Side-chain preferences of a nanobody modelled against Cas2

The target was the CRISPR-associated endoribonuclease Cas2 from Gammaproteobacteria: MAKQRLPHIVTYDIAEPKRLQRIHRFLKKVALPLQYSVFLLEADAQRIAQLEQQLATMIHPREDDIRIYPLPNQPDWCAIGRPLWDEGMLLTGMRLPVAAQLKAETFWDEHTRALTRSNS

The starting nanobody, numbered sequentially along its chain, was: QVQLQESGGGLVQAGGSLRLSCTTSGFTSSVNGVSWFRQAPGEEREFVGAILWLIELTDYADSVKGRFTISRDNAKNTFYLQMNSLKTEDTAVYYCAKADEDVLEEDPSEYDYWGQGTQVTVSS

A model of the two together, with the target as the first chain:
């Protein structure tokens, strides 16, 4: 069975400042910051569903908004202004930085390994 | 009547192992995660590690990474802290903690519920 991993944009608007910081710090553990309140995560559908369930326990449903948008595989992108990455700017599309892929893969691999040991 | 209760502390020689338990009760739904803290005499409570079950995440302080493992017993509402390769600096009272809304924070003030603690003493 193939579990296709696709890039996703996670973006949020959290009303309460302390809760905003908690969400930001949590997302930095599982995803790559692109902008203030915008993160990039490469994951399969199961991991995205787990993230959705986890975030739901961390927010206030009447005040907060989190959205997760899937992107096509190997999306092109363009950035204007101060660069976030060493790889520079794209003129016509978006390419995922190598560092963003390595961070996401390392985190999930460590997480999965640890839980597999603890639940057996 | 929400409760967290630690158990399993005791005296152990350096290099040894010990498993602590944190049993949860009185919560309206299954507890998704807990954080472990420890406090040596004259010190502030120090983050040890945390588990968030829904996202299959464990996180550890650098000082215990590779030696300590947190797990959950789905059937018993119990979380475990397995401590291996214990050192004398691991001597402390160990606490488990939980917040109303899930958090993954190293600051003890972020947590709403605490157990009474269990003493771990590591002799050389």

All structures and binding outcomes described here were predicted by computation, and none was measured.

The first candidate carried W53I and E105Y and was a poorer predicted binder than the starting design. In CDR3, E105 had formed a salt bridge with target R25. The tyrosine instead lay against target R22 and R25 and hydrogen-bonded to the backbone of Q21 and R22, while nanobody E101 gained a contact with target R19. Position 53 in CDR2 had no stable contact with either side chain, so the lost charge pair seemed the likelier cost. Neither mutation was kept.

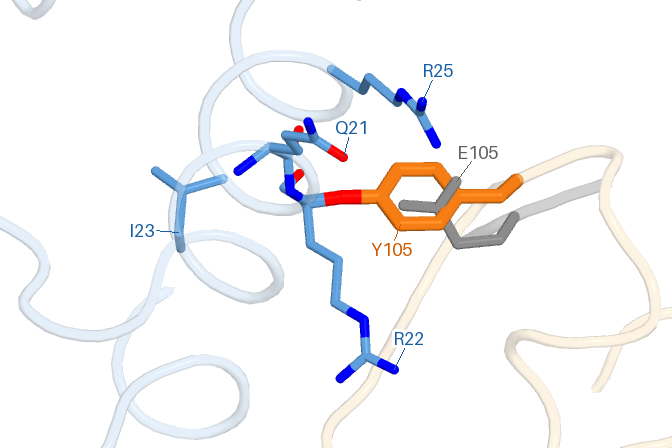
E105Y beside target Q21, R22 and R25, with the old side chain in gray, the new one in orange and target residues in blue. Only one of the repeated predictions is pictured each time, with dashes for its possible hydrogen bonds; the text counts only contacts that most of the models share.

Combining E56D with D102R gave a much poorer predicted binder. E56 in CDR2 had made a salt bridge with target R47 and a hydrogen bond to Q50, and D102 in CDR3 had hydrogen-bonded to target Q54 and T57. The candidate could not be placed reliably on Cas2, so its contacts were unknown. A shorter acid might have fallen short of its partners, and a long cation might not have fitted where aspartate had.

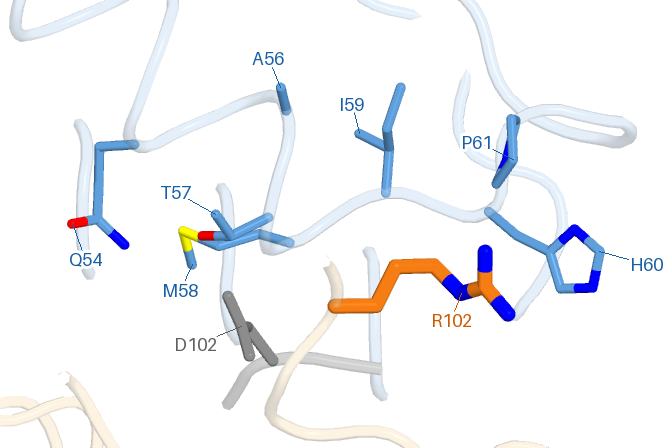
D102R with the nearby target residues, including Q54, T57 and M58.

With E56R and L57M, the nanobody was about as good a predicted binder as the starting design, which was retained. Arginine gave up the bonds to target R47 and Q50 and rested against H111. Methionine exchanged the leucine's contacts with target V30 and H111 for F26, K29 and F107. Either the salt bridge at position 56 mattered little, or the flexible methionine made up for its loss.

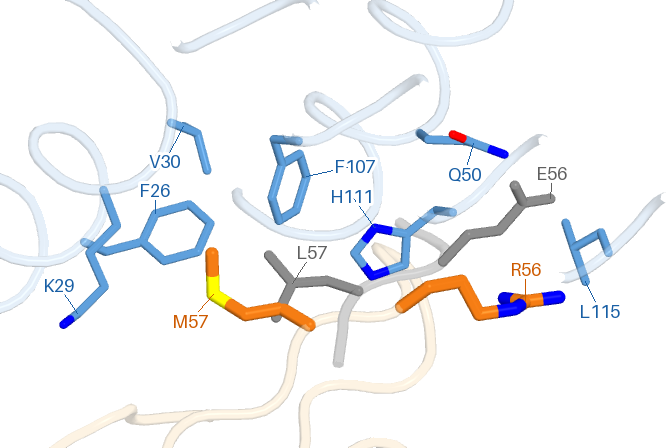
E56R and L57M among target F26, K29, V30, Q50, F107 and H111.

The next candidate, L54I with E110Q, was a better predicted binder. L54 in CDR2 had only grazed the target helix bearing Q50, Q53 and Q54, whereas isoleucine settled against those glutamines, perhaps because its branch near the backbone suited that surface. In CDR3, E110 had formed salt bridges with target K18 and R22, and the neutral glutamine hydrogen-bonded to R22 instead. The closer packing was a plausible source of the gain, although the two effects were not separated. Both mutations were carried forward.

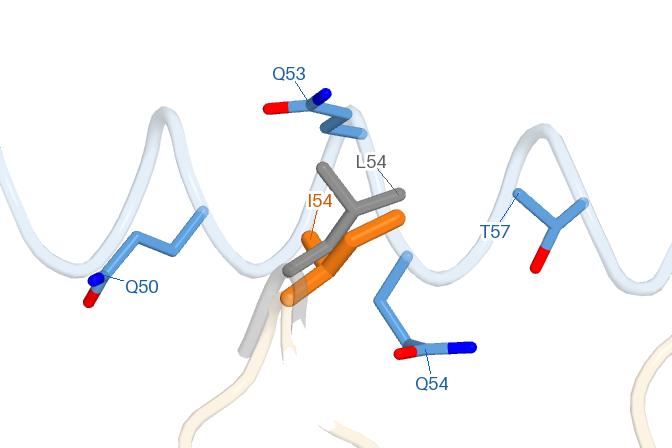
L54I alongside target Q50, Q53, Q54 and T57.

Adding D59S and D102Y to this design produced a far poorer predicted binder. Serine removed the charge with which nanobody D59 had paired with target K29, and tyrosine put a large ring where aspartate had bonded to target Q54 and T57. Either could have disrupted the interface, but no dependable model of the complex emerged to distinguish them.

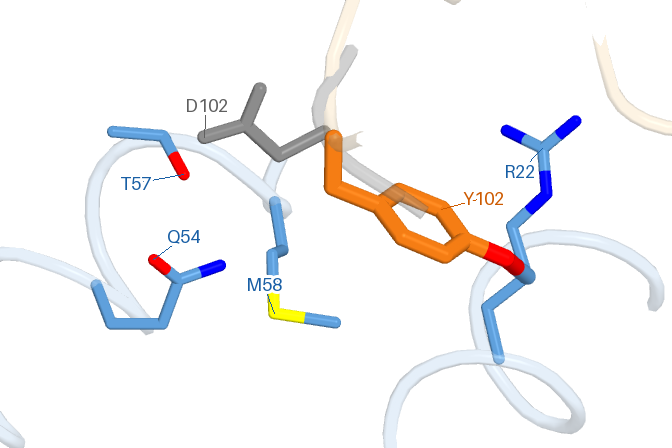
D102Y with target R22, Q54, T57 and M58.

A candidate bearing I54L and D102N was also a much poorer predicted binder than the best design so far, and its position on the target was uncertain. The first mutation restored the leucine that had sat loosely on the glutamine-rich helix. Since the starting design had accommodated that leucine, suspicion fell more on D102N. Asparagine is close to aspartate in shape but lacks its charge, and may have been a weaker hydrogen-bond acceptor for target Q54 and T57.

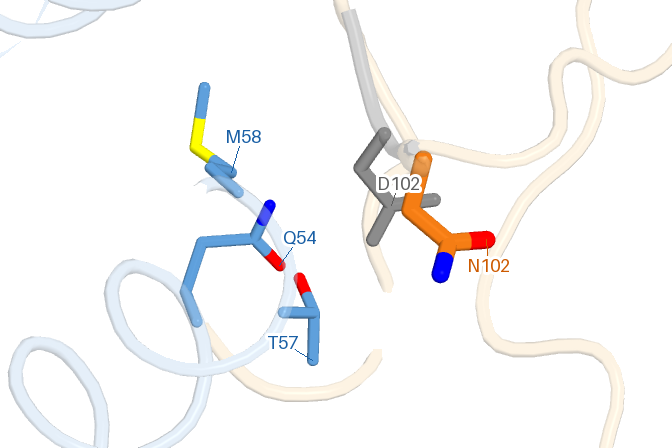
D102N near target Q54, T57 and M58.

W53T together with E101P made a better predicted binder. Position 53 again had no lasting contact with Cas2. In CDR3, E101 had by then formed a salt bridge with target R22, and proline replaced it with nonpolar packing against M58. The nanobody shifted, so that its E105 lay along target R25 and its Q110 gained a backbone hydrogen bond with target R22. Meanwhile its N32 and D102 lost their hydrogen bonds to target Q54, and its L52 no longer packed there. Proline may have helped by covering the methionine and stiffening the loop, though removing the tryptophan could also have contributed. This candidate became the best design so far.

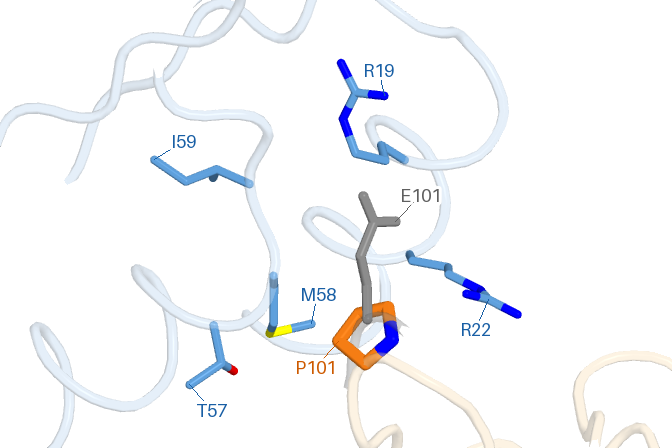
E101P with target R19, R22, T57, M58 and I59.

The pairing of I54T and L104F yielded a far poorer predicted binder. Threonine traded the isoleucine's packing against target Q53 and Q54 for a hydrogen bond to Q54, while phenylalanine in CDR3 touched target K29 as leucine had. The nanobody moved and gained contacts with target F107 and H111, to no net benefit. Lost nonpolar surface at position 54 or added bulk at 104 could have been responsible.

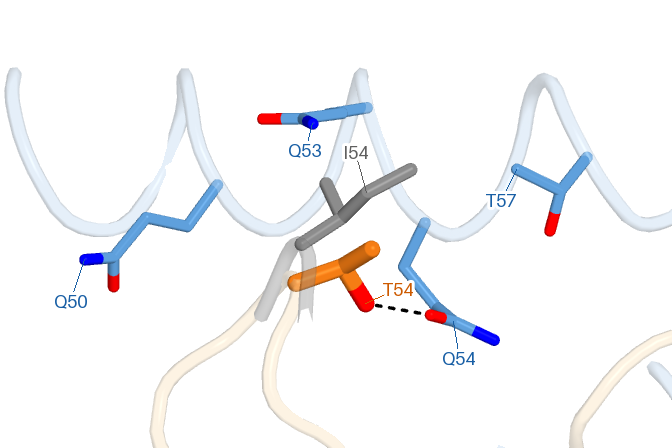
I54T facing target Q50, Q53, Q54 and T57.

L57W and L104D likewise left the nanobody a much poorer predicted binder. The two leucines had rested on target V30 and K29, respectively, and no trustworthy arrangement was found for their replacements. Aspartate might have been expected to pair with the lysine, but it offered little surface for that residue's hydrocarbon stem, and tryptophan may have been too large for its site.

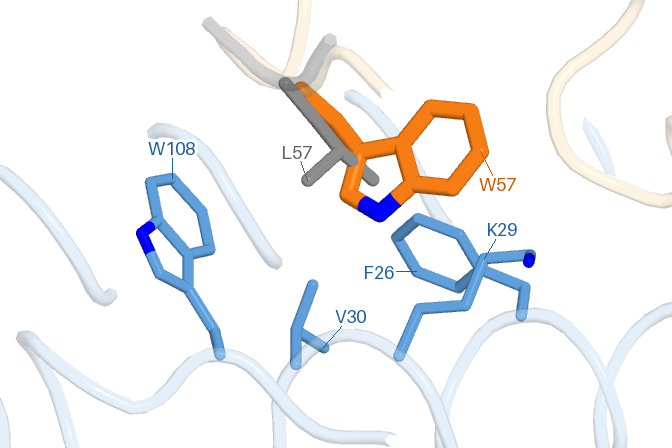
L57W, with the variant overlaid on the earlier design's pose, near target F26, K29, V30 and W108.

When I54V was combined with E105A, the result was a far poorer predicted binder. Valine preserved the contacts with target Q53 and Q54, but alanine scarcely reached target R25, losing both the glutamate's salt bridge and its packing. The nanobody shifted, adding contacts around target Q54 and T57 while its Q110 lost the backbone hydrogen bond with target R22. The contacts pointed mainly to the missing glutamate.

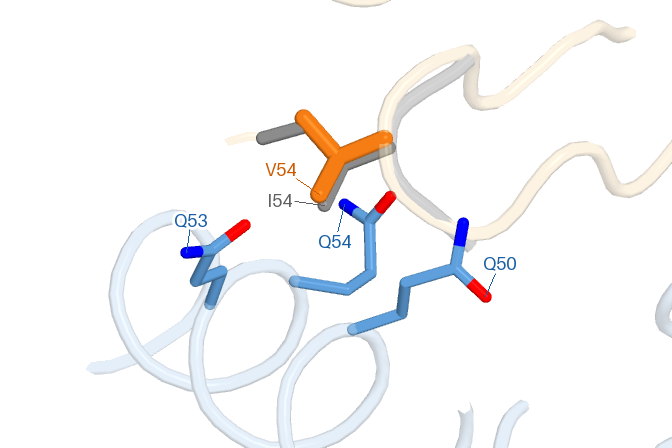
I54V beside target Q50, Q53 and Q54, with the earlier nanobody overlaid on the new pose.

The candidate with L52Y and I54T was a much poorer predicted binder. L52 in CDR2 had lain against the ring of target F26, and I54 against target Q53 and Q54. With a bulkier residue at one site and a more polar one at the other, the modelling did not settle on a binding mode, leaving the cause unresolved.

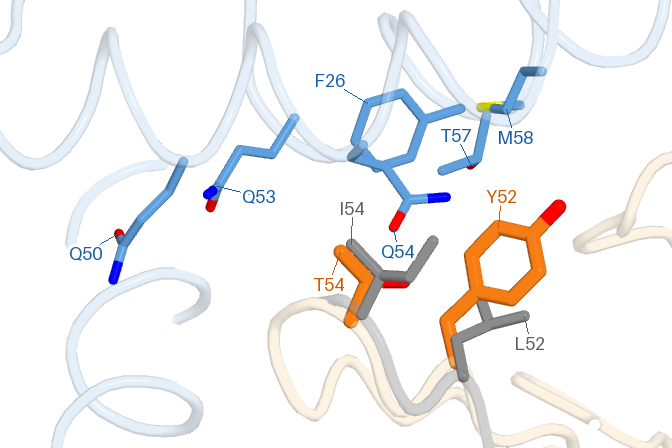
L52Y and I54T with target residues including F26, Q50, Q53 and Q54.

Introducing L52T and E105G also gave a far poorer predicted binder. Threonine touched target Q54 in place of F26, and glycine, lacking a side chain, kept almost no contact with target R25. In the altered pose, nanobody D59 paired with that arginine and CDR2 gained backbone hydrogen bonds with target Q54, but nanobody Q110 lost its backbone bond with target R22. The new polar contacts apparently could not replace the original packing and charge pair.

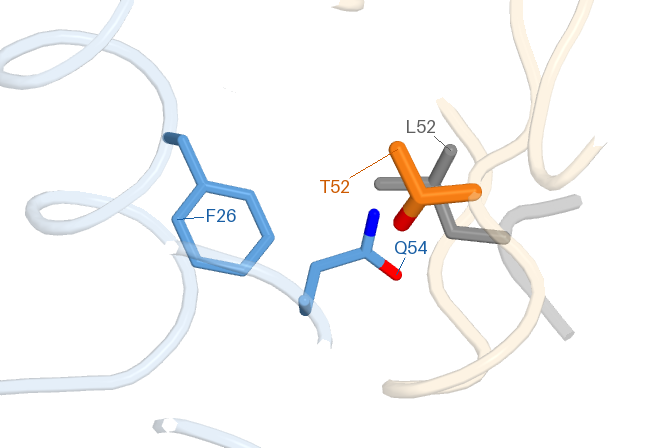
L52T with target F26 and Q54.

L52N with I54L proved a much poorer predicted binder than the best design so far. Asparagine left target F26 and hydrogen-bonded to Q54, while leucine at position 54 still lay against target Q53 and Q54. CDR3 also gained contacts with target Q54 and T57. As in the preceding candidate, a polar residue at position 52 had given up the phenylalanine, suggesting that this hydrophobic contact was worth more than the added hydrogen bonds.

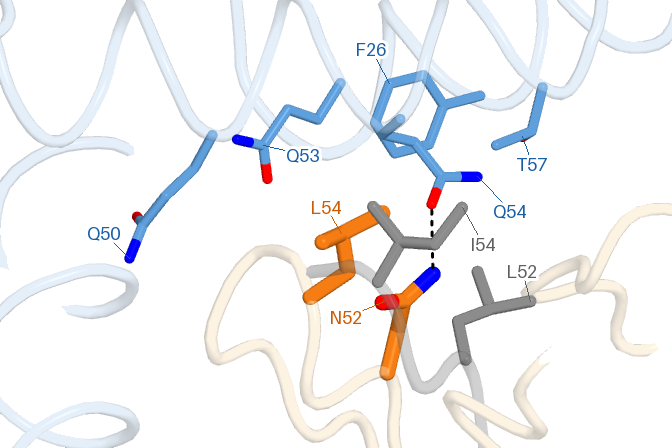
L52N and I54L near target F26, Q50, Q53, Q54 and T57.

The mutations I55V and L104A produced a better predicted binder. I55 in CDR2 had touched target F26, R47, Q50, L51 and Q54, and valine retained F26, Q50 and Q54. Alanine stayed against target K29, as leucine had, and added a backbone hydrogen bond with it as the nanobody shifted. The smaller side chains may have let the loops seat more closely, although neither was tested alone. Both were carried forward.

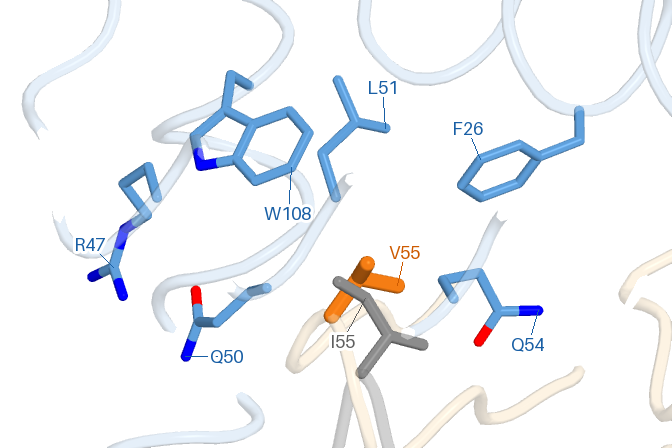
I55V among target F26, R47, Q50, L51, Q54 and W108.

On that background, P101G and D102Y made a far poorer predicted binder. Glycine only brushed target T57 and M58, where proline had packed against the methionine. D102 was by then making only marginal contact with target Q54, and tyrosine was similarly loose against M58. As the pose changed, nanobody V103 reached target M58, but A104 lost its packing against target K29 and Q110 its hydrogen bond to target R25. A more flexible CDR3 was a plausible cause, though the tyrosine could not be excluded.

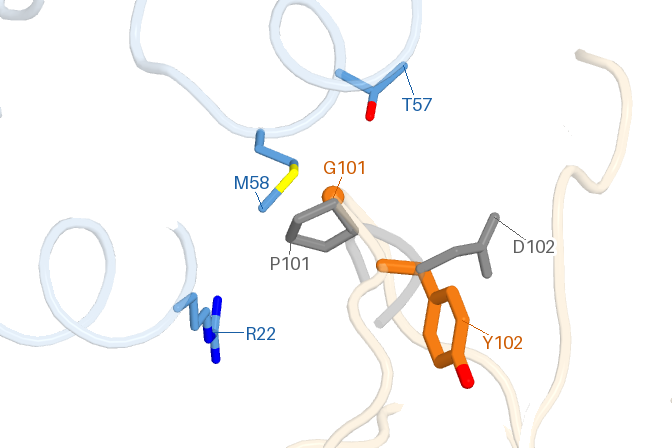
P101G and D102Y with target R22, T57 and M58.

The best design overall therefore carried W53T, L54I, I55V, E101P, L104A and E110Q. It was a far better predicted binder than the starting nanobody, and its interface was modelled with confidence.

Its sequence was: QVQLQESGGGLVQAGGSLRLSCTTSGFTSSVNGVSWFRQAPGEEREFVGAILTIVELTDYADSVKGRFTISRDNAKNTFYLQMNSLKTEDTAVYYCAKADPDVAEEDPSQYDYWGQGTQVTVSS

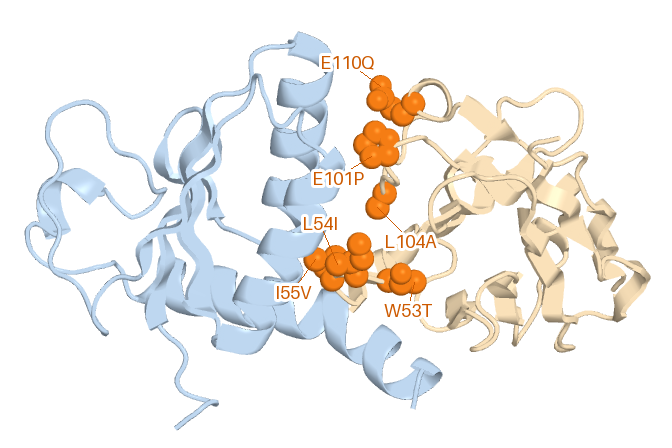
The whole final complex, with Cas2 in pale blue, the nanobody in pale orange and the side chains that differ from the start as orange spheres.

Because mutations always came in pairs, the preferences of single positions remained inferences. In CDR2, the predictions favored aliphatic side chains over target F26 and the helix bearing Q50, Q53 and Q54, with leucine at nanobody position 52, isoleucine at 54 and valine at 55. In CDR3, they favored proline at 101 against target M58 and a small alanine at 104 against target K29. The target's basic residues were best met by nanobody E105 at R25, D59 at K29, and a neutral, hydrogen-bonding Q110 at R22 and R25. Salt bridges from nanobody positions 56, 101 and 110 appeared dispensable.

The predictions argued against polar or aromatic replacements at nanobody position 52, threonine at 54, an aromatic or acidic residue at 104, and removal of the glutamate at 105. They also favored keeping D102, since every candidate that replaced it was a far poorer predicted binder, although its slight contact in the final model did not explain why.